Designing a minibinder against a Bacillaceae PilZ domain-containing protein

The binder covers a surface of strands and loops on a PilZ domain-containing protein from Bacillaceae, where hydrophobic side chains lie among charged ones. It has 82 residues and meets the target mainly through its first and fourth helices. Every structure and outcome here is a computed prediction, untested by experiment.

Target sequence: MLYKRNEYFRYTFEEPFKATFRLIKDASETSPEEISKKGNCKMIDISPKGVKMYSELFIAIDKLNHVELQFQLDETPMQIIGEFIWSRRQKEGFEYGVRLMGDEVSESLIISELKSRRKKELELKK

Starting binder sequence: QTDLFFKFLTEKYGKYLSKGQREKFKKKLEKINSIFDKKKFTKSSRKEVEKYLKKIRKLFPKNPKIFDIIEEQFEVAMFLYQ

Here is the predicted structure of the unmutated complex.
Amino acid sequence: MLYKRNEYFRYTFEEPFKATFRLIKDASETSPEEISKKGNCKMIDISPKGVKMYSELFIAIDKLNHVELQFQLDETPMQIIGEFIWSRRQKEGFEYGVRLMGDEVSESLIISELKSRRKKELELKK
Amino acid sequence: QTDLFFKFLTEKYGKYLSKGQREKFKKKLEKINSIFDKKKFTKSSRKEVEKYLKKIRKLFPKNPKIFDIIEEQFEVAMFLYQ
């Protein structure tokens, strides 16, 4: 099943992969949507459904749940809205679990870009 | 919540400071923490935090990049609390 296979696909980067993010405060009856300045992070692993990222920035994820991740795995830059699920303190920063809220198109693009990137990585090692 | 943030800042960035400067840093962070503990975080609160950040900048005269990171930390915190 393609859907089942996509849920279990998770790629761990050999070295943490550079990305950027913006924090999102959802619009409410009393406040408009607010989007933060760009921050830097590194992706530790990625699947079509989620990302584990690292940042030296403390993010109080209990005050917001949404983030826009910006990254380019191979040839296509991507911007995907996600939801913070958990945080974990590390020695010099924090790890964050992010559930990606993309559609089937974005999920398929993540997979195809990872496969293309991996092929290029293997060719360079040979 | 805020206590974890300020403990993290003290531990990570205090290591670049002498013992006496670290105590000054910690005291400035405690003043900022009290601003975040107020019932409401306002534009006045932001300006008050920025005044303390200017004082913190003086603790890192030879490490301006470290202060830039500290400032980014507080930009995120203020974004979340406003």

At the start, helix 1 lies against the target's Phe58 and the region from Arg89 to Phe94. Helix 4 runs along the target's Glu56 to Leu64 loop and reaches the area around Leu23 and Ile35. Each step makes one or more swaps in the template, meaning the best design so far, and is judged against it.

Step 1. Q1V/Y81W alters both ends of the binder. Gln1 touches the target's Ala60 and hydrogen-bonds to Asp62, while Tyr81 rests on the target's Lys63. The predicted hold on the target is neither tighter nor looser, and the template stays. Val1 loses the hydrogen bond and only grazes the surface, and Trp81 keeps Lys63 while adding Ala60. The changes may cancel, or both may matter little.

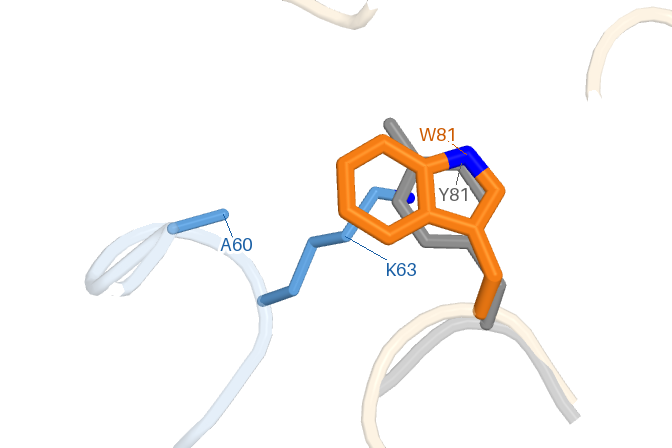
Y81W beside the target's Ala60 and Lys63, with the old side chain in gray, the new one in orange and target residues in blue. In every panel, a dashed line is a polar contact in that particular model; the text counts only contacts that most of the models share.

Step 2. F8M replaces a helix 1 ring that sits against the target's Arg89, Gly93 and Phe94. Predicted affinity worsens, and the swap is dropped. Met8 keeps only Phe94, and the binder's Lys15 loses its salt bridge to the target's Glu92, although the binder's Leu80 gains the target's Leu23. A flexible chain probably covers this patch less well than a flat ring.

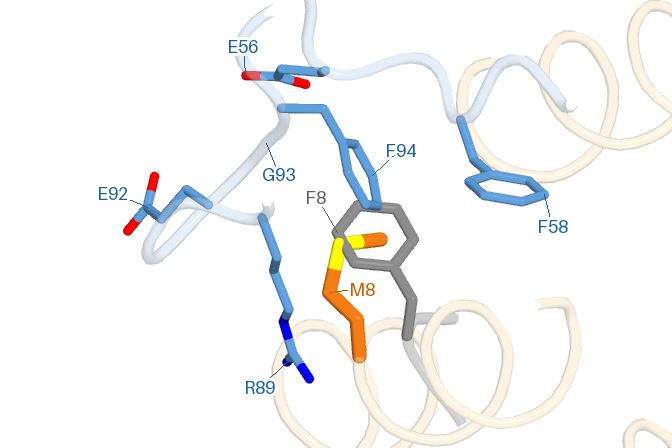
F8M among the target's Phe58, Arg89, Gly93 and Phe94.

Step 3. F79W enlarges a helix 4 ring that nestles among the target's Leu23, Lys25, Glu34, Ile35 and Ser36, with a backbone hydrogen bond to Lys25. The variant's modelled grip is no tighter or looser than before, so Phe79 stays. Trp79 retains all these contacts and adds a hydrogen bond to Glu34. The site appears to have room for a larger ring without rewarding it.

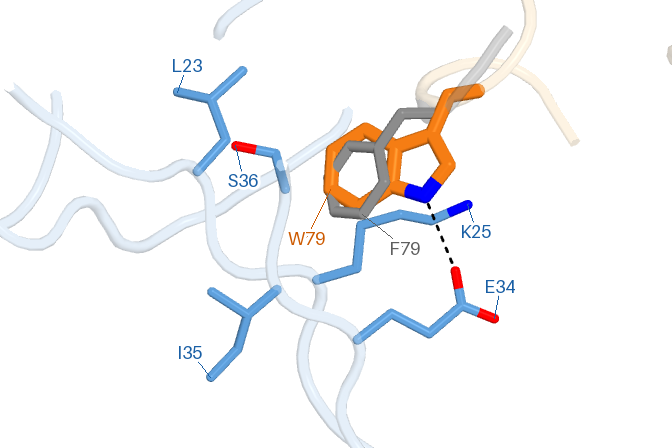
F79W with the target's Leu23, Lys25, Glu34, Ile35 and Ser36.

Step 4. F8L puts a branched side chain in place of the ring that meets the target's Arg89, Gly93 and Phe94. The variant is predicted to perform far worse than the template and is set aside. Leu8 still reaches Arg89 and Phe94, which suggests that hydrophobic contact alone cannot replace an aromatic face. The contacts do not explain why leucine fares worse than methionine.

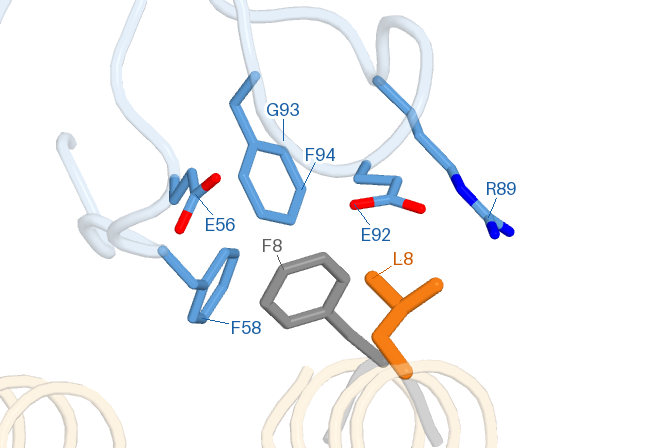
F8L beside the target's Arg89, Gly93 and Phe94.

Step 5. Q73W changes a helix 4 glutamine that hydrogen-bonds to the backbone of the target's Glu56 and Phe58 and leans on Leu57. Computed affinity is far lower than the template's, and Gln73 remains. The binder can no longer be placed reliably, so there are no new contacts to read. A bulky indole probably cannot fit where an amide meets the target's main chain.

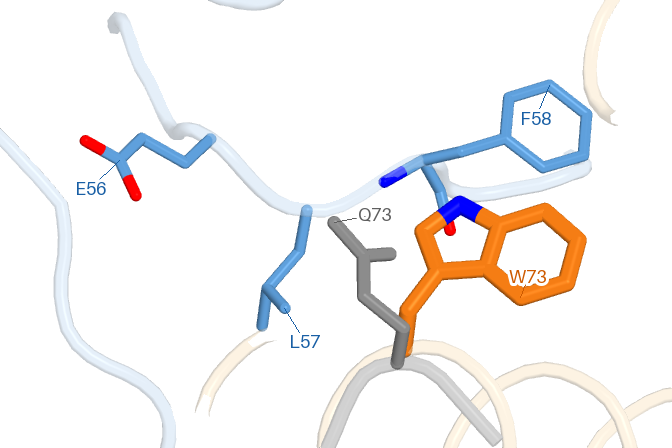
Q73W at the target's Glu56, Leu57 and Phe58.

Step 6. E75R reverses the charge of a helix 4 residue that has no consistent contact with the target. Affinity is estimated to be close to that of the template, which is kept. Arg75 finds no lasting partner either, which likely explains why the charge matters so little.

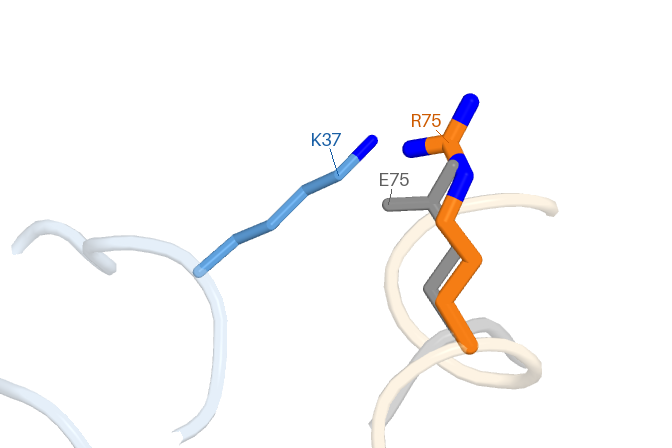
E75R shown with the target's Lys37.

Step 7. F79Q puts a polar amide in place of the ring lodged between the target's Leu23, Lys25 and the Glu34 to Ser36 stretch. The predicted hold is much looser, and the swap is discarded. No dependable binding arrangement emerges. Since tryptophan is tolerated here, the likely cause is the loss of a broad nonpolar surface against Leu23 and Ile35.

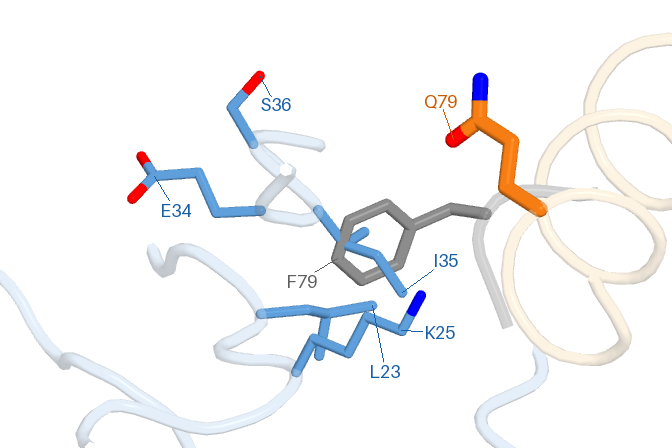
F79Q among the target's Leu23, Lys25, Glu34, Ile35 and Ser36.

Step 8. Q73M substitutes a nonpolar chain of similar length for the amide that bonds to the target's Glu56 and Phe58 backbone. Modelled affinity worsens, leaving the template as it is. Met73 still touches Leu57 but makes no hydrogen bonds, and the salt bridge from the binder's Lys12 moves from the target's Glu56 to Glu92. Leaving those backbone groups without a partner is the probable cost.

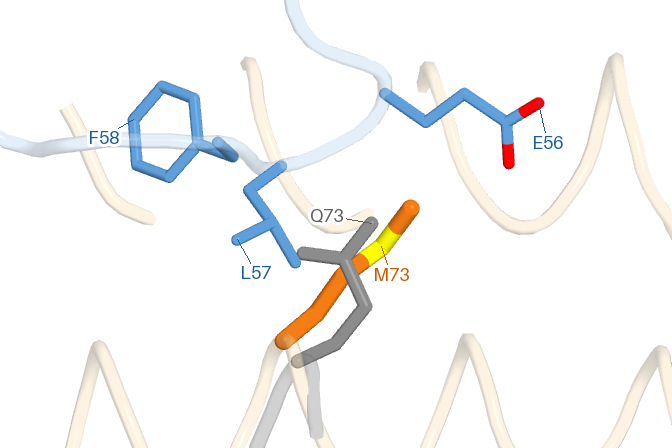
Q73M next to the target's Glu56, Leu57 and Phe58.

Step 9. F8A trims the ring lying on the target's Arg89, Gly93 and Phe94 to a methyl group. The computed grip is far looser than before, so Phe8 is retained. The binder's position on the target becomes uncertain. Together with the methionine and leucine results, this points to the ring as an anchor for helix 1.

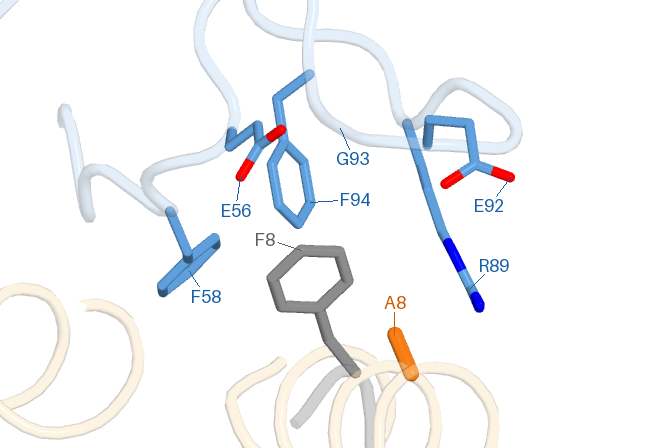
F8A facing the target's Arg89, Gly93 and Phe94.

Step 10. Q73N shortens by one carbon the side chain that bonds to the target's Glu56 and Phe58 backbone and touches Leu57. The variant is predicted to perform far better and becomes the template. Asn73 keeps the same partners. The binder's Val76 now meets the target's Ile59, while its Phe8 loses Gly93 and its Glu72 eases away from Leu57. A shorter, less flexible amide may hold the same bonds while letting helix 4 seat better.

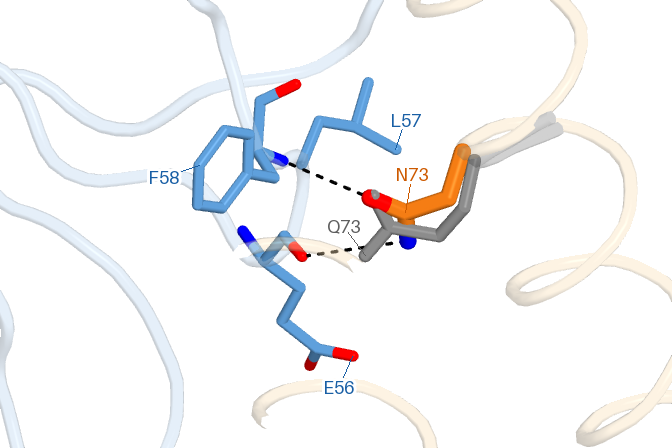
Q73N against the target's Glu56, Leu57 and Phe58.

Step 11. K12V/I69V changes both contacting helices. The binder's Lys12 forms a salt bridge with the target's Glu56, lies against Glu92 and hydrogen-bonds to its backbone. The binder's Ile69 only brushes Glu56 and Leu57. Predicted affinity is higher, and both swaps enter the template. Val12 keeps just its packing against Glu92, and Val69 is as marginal as Ile69. The contacts do not explain the gain, and neither swap can be credited alone, but the polar bonds of Lys12 appear dispensable.

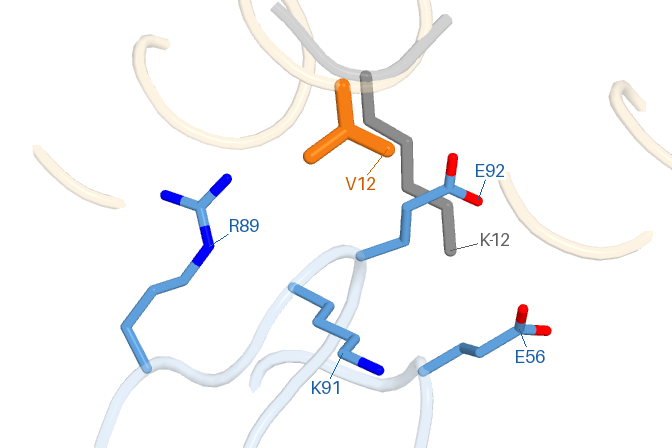
K12V with the target's Glu56, Arg89, Lys91 and Glu92.

Step 12. E72V/F79L alters helix 4, where Glu72 skims the target's Leu57 and Phe79 fills the site between Leu23 and Ile35. Affinity is estimated to be far lower than the template's, and neither swap is kept. Val72 settles on Leu57, but Leu79 retains only a faint touch on Ser36. The binder's Val76, Tyr81 and Gln82 also lose the target's Ile59, Lys63 and Lys25, respectively. Losing the ring plausibly loosens this whole end, though the swaps are not tested separately.

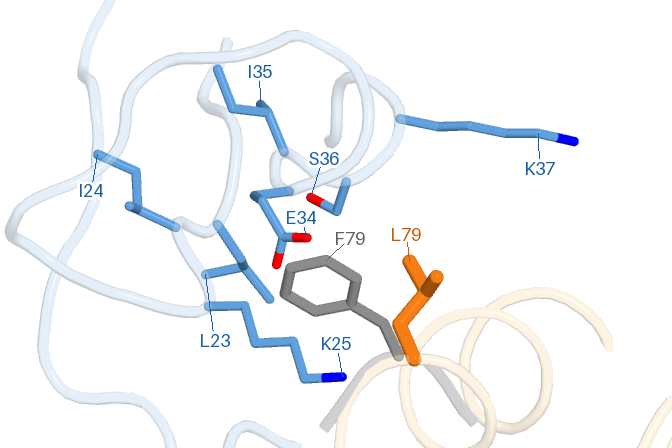
F79L near the target's Leu23, Lys25, Ile35 and Ser36.

Step 13. L4D/F79W changes the binder's Leu4, which in this template rests on the target's Phe58, along with the ring in the Leu23 and Ile35 site. The modelled hold is much looser, and the template stands. Asp4 still touches Phe58, and Trp79 adds Ile24 to the old contacts, but the binder's Phe8 loses Phe58 and its Val76 loses Ile59. A carboxylate against an aromatic ring is a plausible liability. However, F79W was neutral only on the earlier template, so it may share the blame.

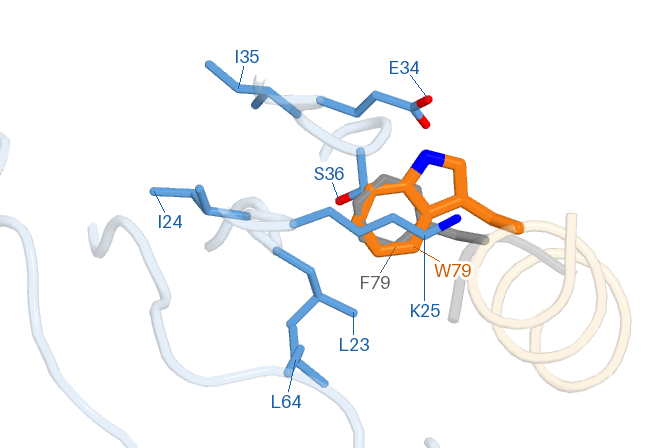
F79W with the target's Leu23, Ile24, Lys25, Glu34, Ile35 and Ser36.

Step 14. Q1S/F79W pairs the same ring enlargement at the Leu23 and Ile35 site with a swap at Gln1, which now has no regular target partner. Predicted affinity worsens, and both swaps are dropped. Ser1 grazes the target's Phe58 and Trp79 again reaches Ile24, while the binder's Val76 loses Ile59 and its Leu80 loses Lys63. The repeated loss of Ile59 hints that tryptophan unseats helix 4 in this template, although an effect of Ser1 cannot be excluded.

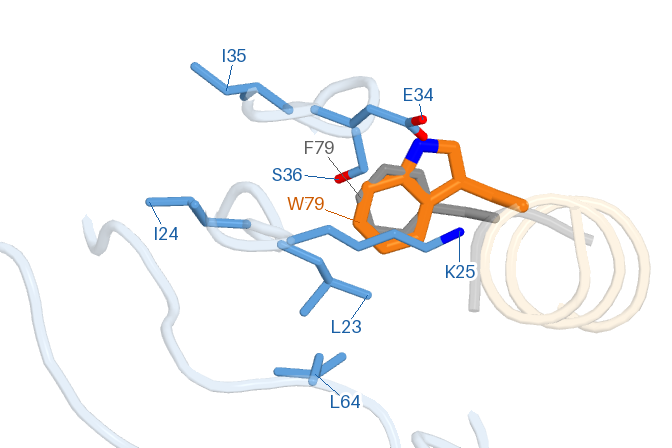
F79W beside the target's Leu23, Ile24, Lys25, Ile35 and Leu64.

Step 15. Q82N shortens the binder's last residue, whose backbone hydrogen-bonds to the target's Lys25. The computed grip is about as tight as before, and Gln82 stays. Asn82 makes the same bond, as would be expected for a contact that uses the main chain.

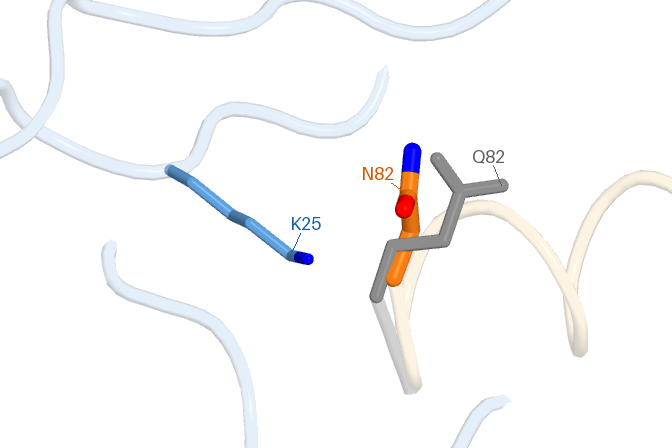
Q82N beside the target's Lys25.

Step 16. F8M/Q82N changes that same Lys25 partner together with Phe8, which in this template contacts the target's Phe58, Arg89, Gly93 and Phe94. The variant is predicted to perform far worse than the template and is not kept. Asn82 holds its backbone bond, but Met8 retains only Phe58 and Phe94, and the binder's Leu4 loses Phe58. Because Q82N alone is neutral on this template, the missing ring is the likely cause.

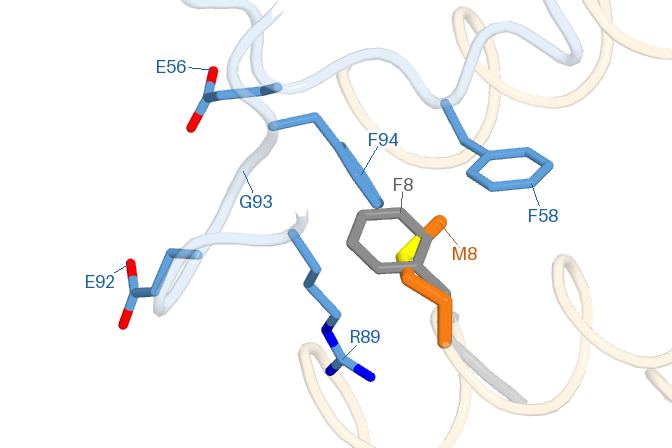
F8M with the target's Phe58, Arg89, Gly93 and Phe94.

The best design overall comes from step 11 and carries K12V/I69V/Q73N. It is predicted to bind far better than the starting binder, and its interface is modelled with confidence.

Final binder sequence: QTDLFFKFLTEVYGKYLSKGQREKFKKKLEKINSIFDKKKFTKSSRKEVEKYLKKIRKLFPKNPKIFDVIEENFEVAMFLYQ

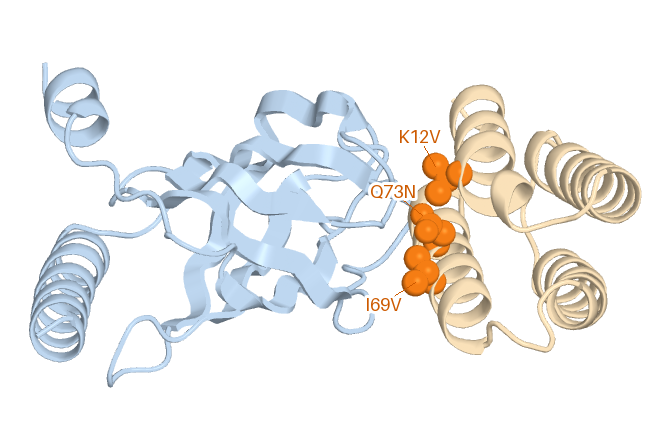
The whole final complex, with the target in pale blue, the binder in pale orange and the side chains that differ from the start as orange spheres.

Against this target, the predictions favor aromatic anchors at binder positions 8 and 79 with a short amide at 73. Position 8 does best with phenylalanine against the target's Phe58, Arg89 and Phe94, while methionine, leucine and alanine all lower predicted affinity. Position 79 is also safest as phenylalanine, in the site lined by the target's Leu23, Lys25 and Ile35. Glutamine should be avoided there, leucine is suspect, and tryptophan brings no gain. Position 73 favors asparagine, bonded to the target's Glu56 and Phe58 backbone, over glutamine, and disfavors nonpolar or bulky replacements.

Around these, the favored design keeps the binder's Leu4 and Phe5 on the target's Phe58, and its Val76 and Leu80 on the target's Ile59, so a charge at position 4 deserves caution. Salt bridges from the binder's Glu11 to Arg89 and Lys15 to Glu92 persist but are not tested directly. Valines at 12 and 69 are favored as a pair, while positions 75 and 82 tolerate the swaps tried without any predicted benefit.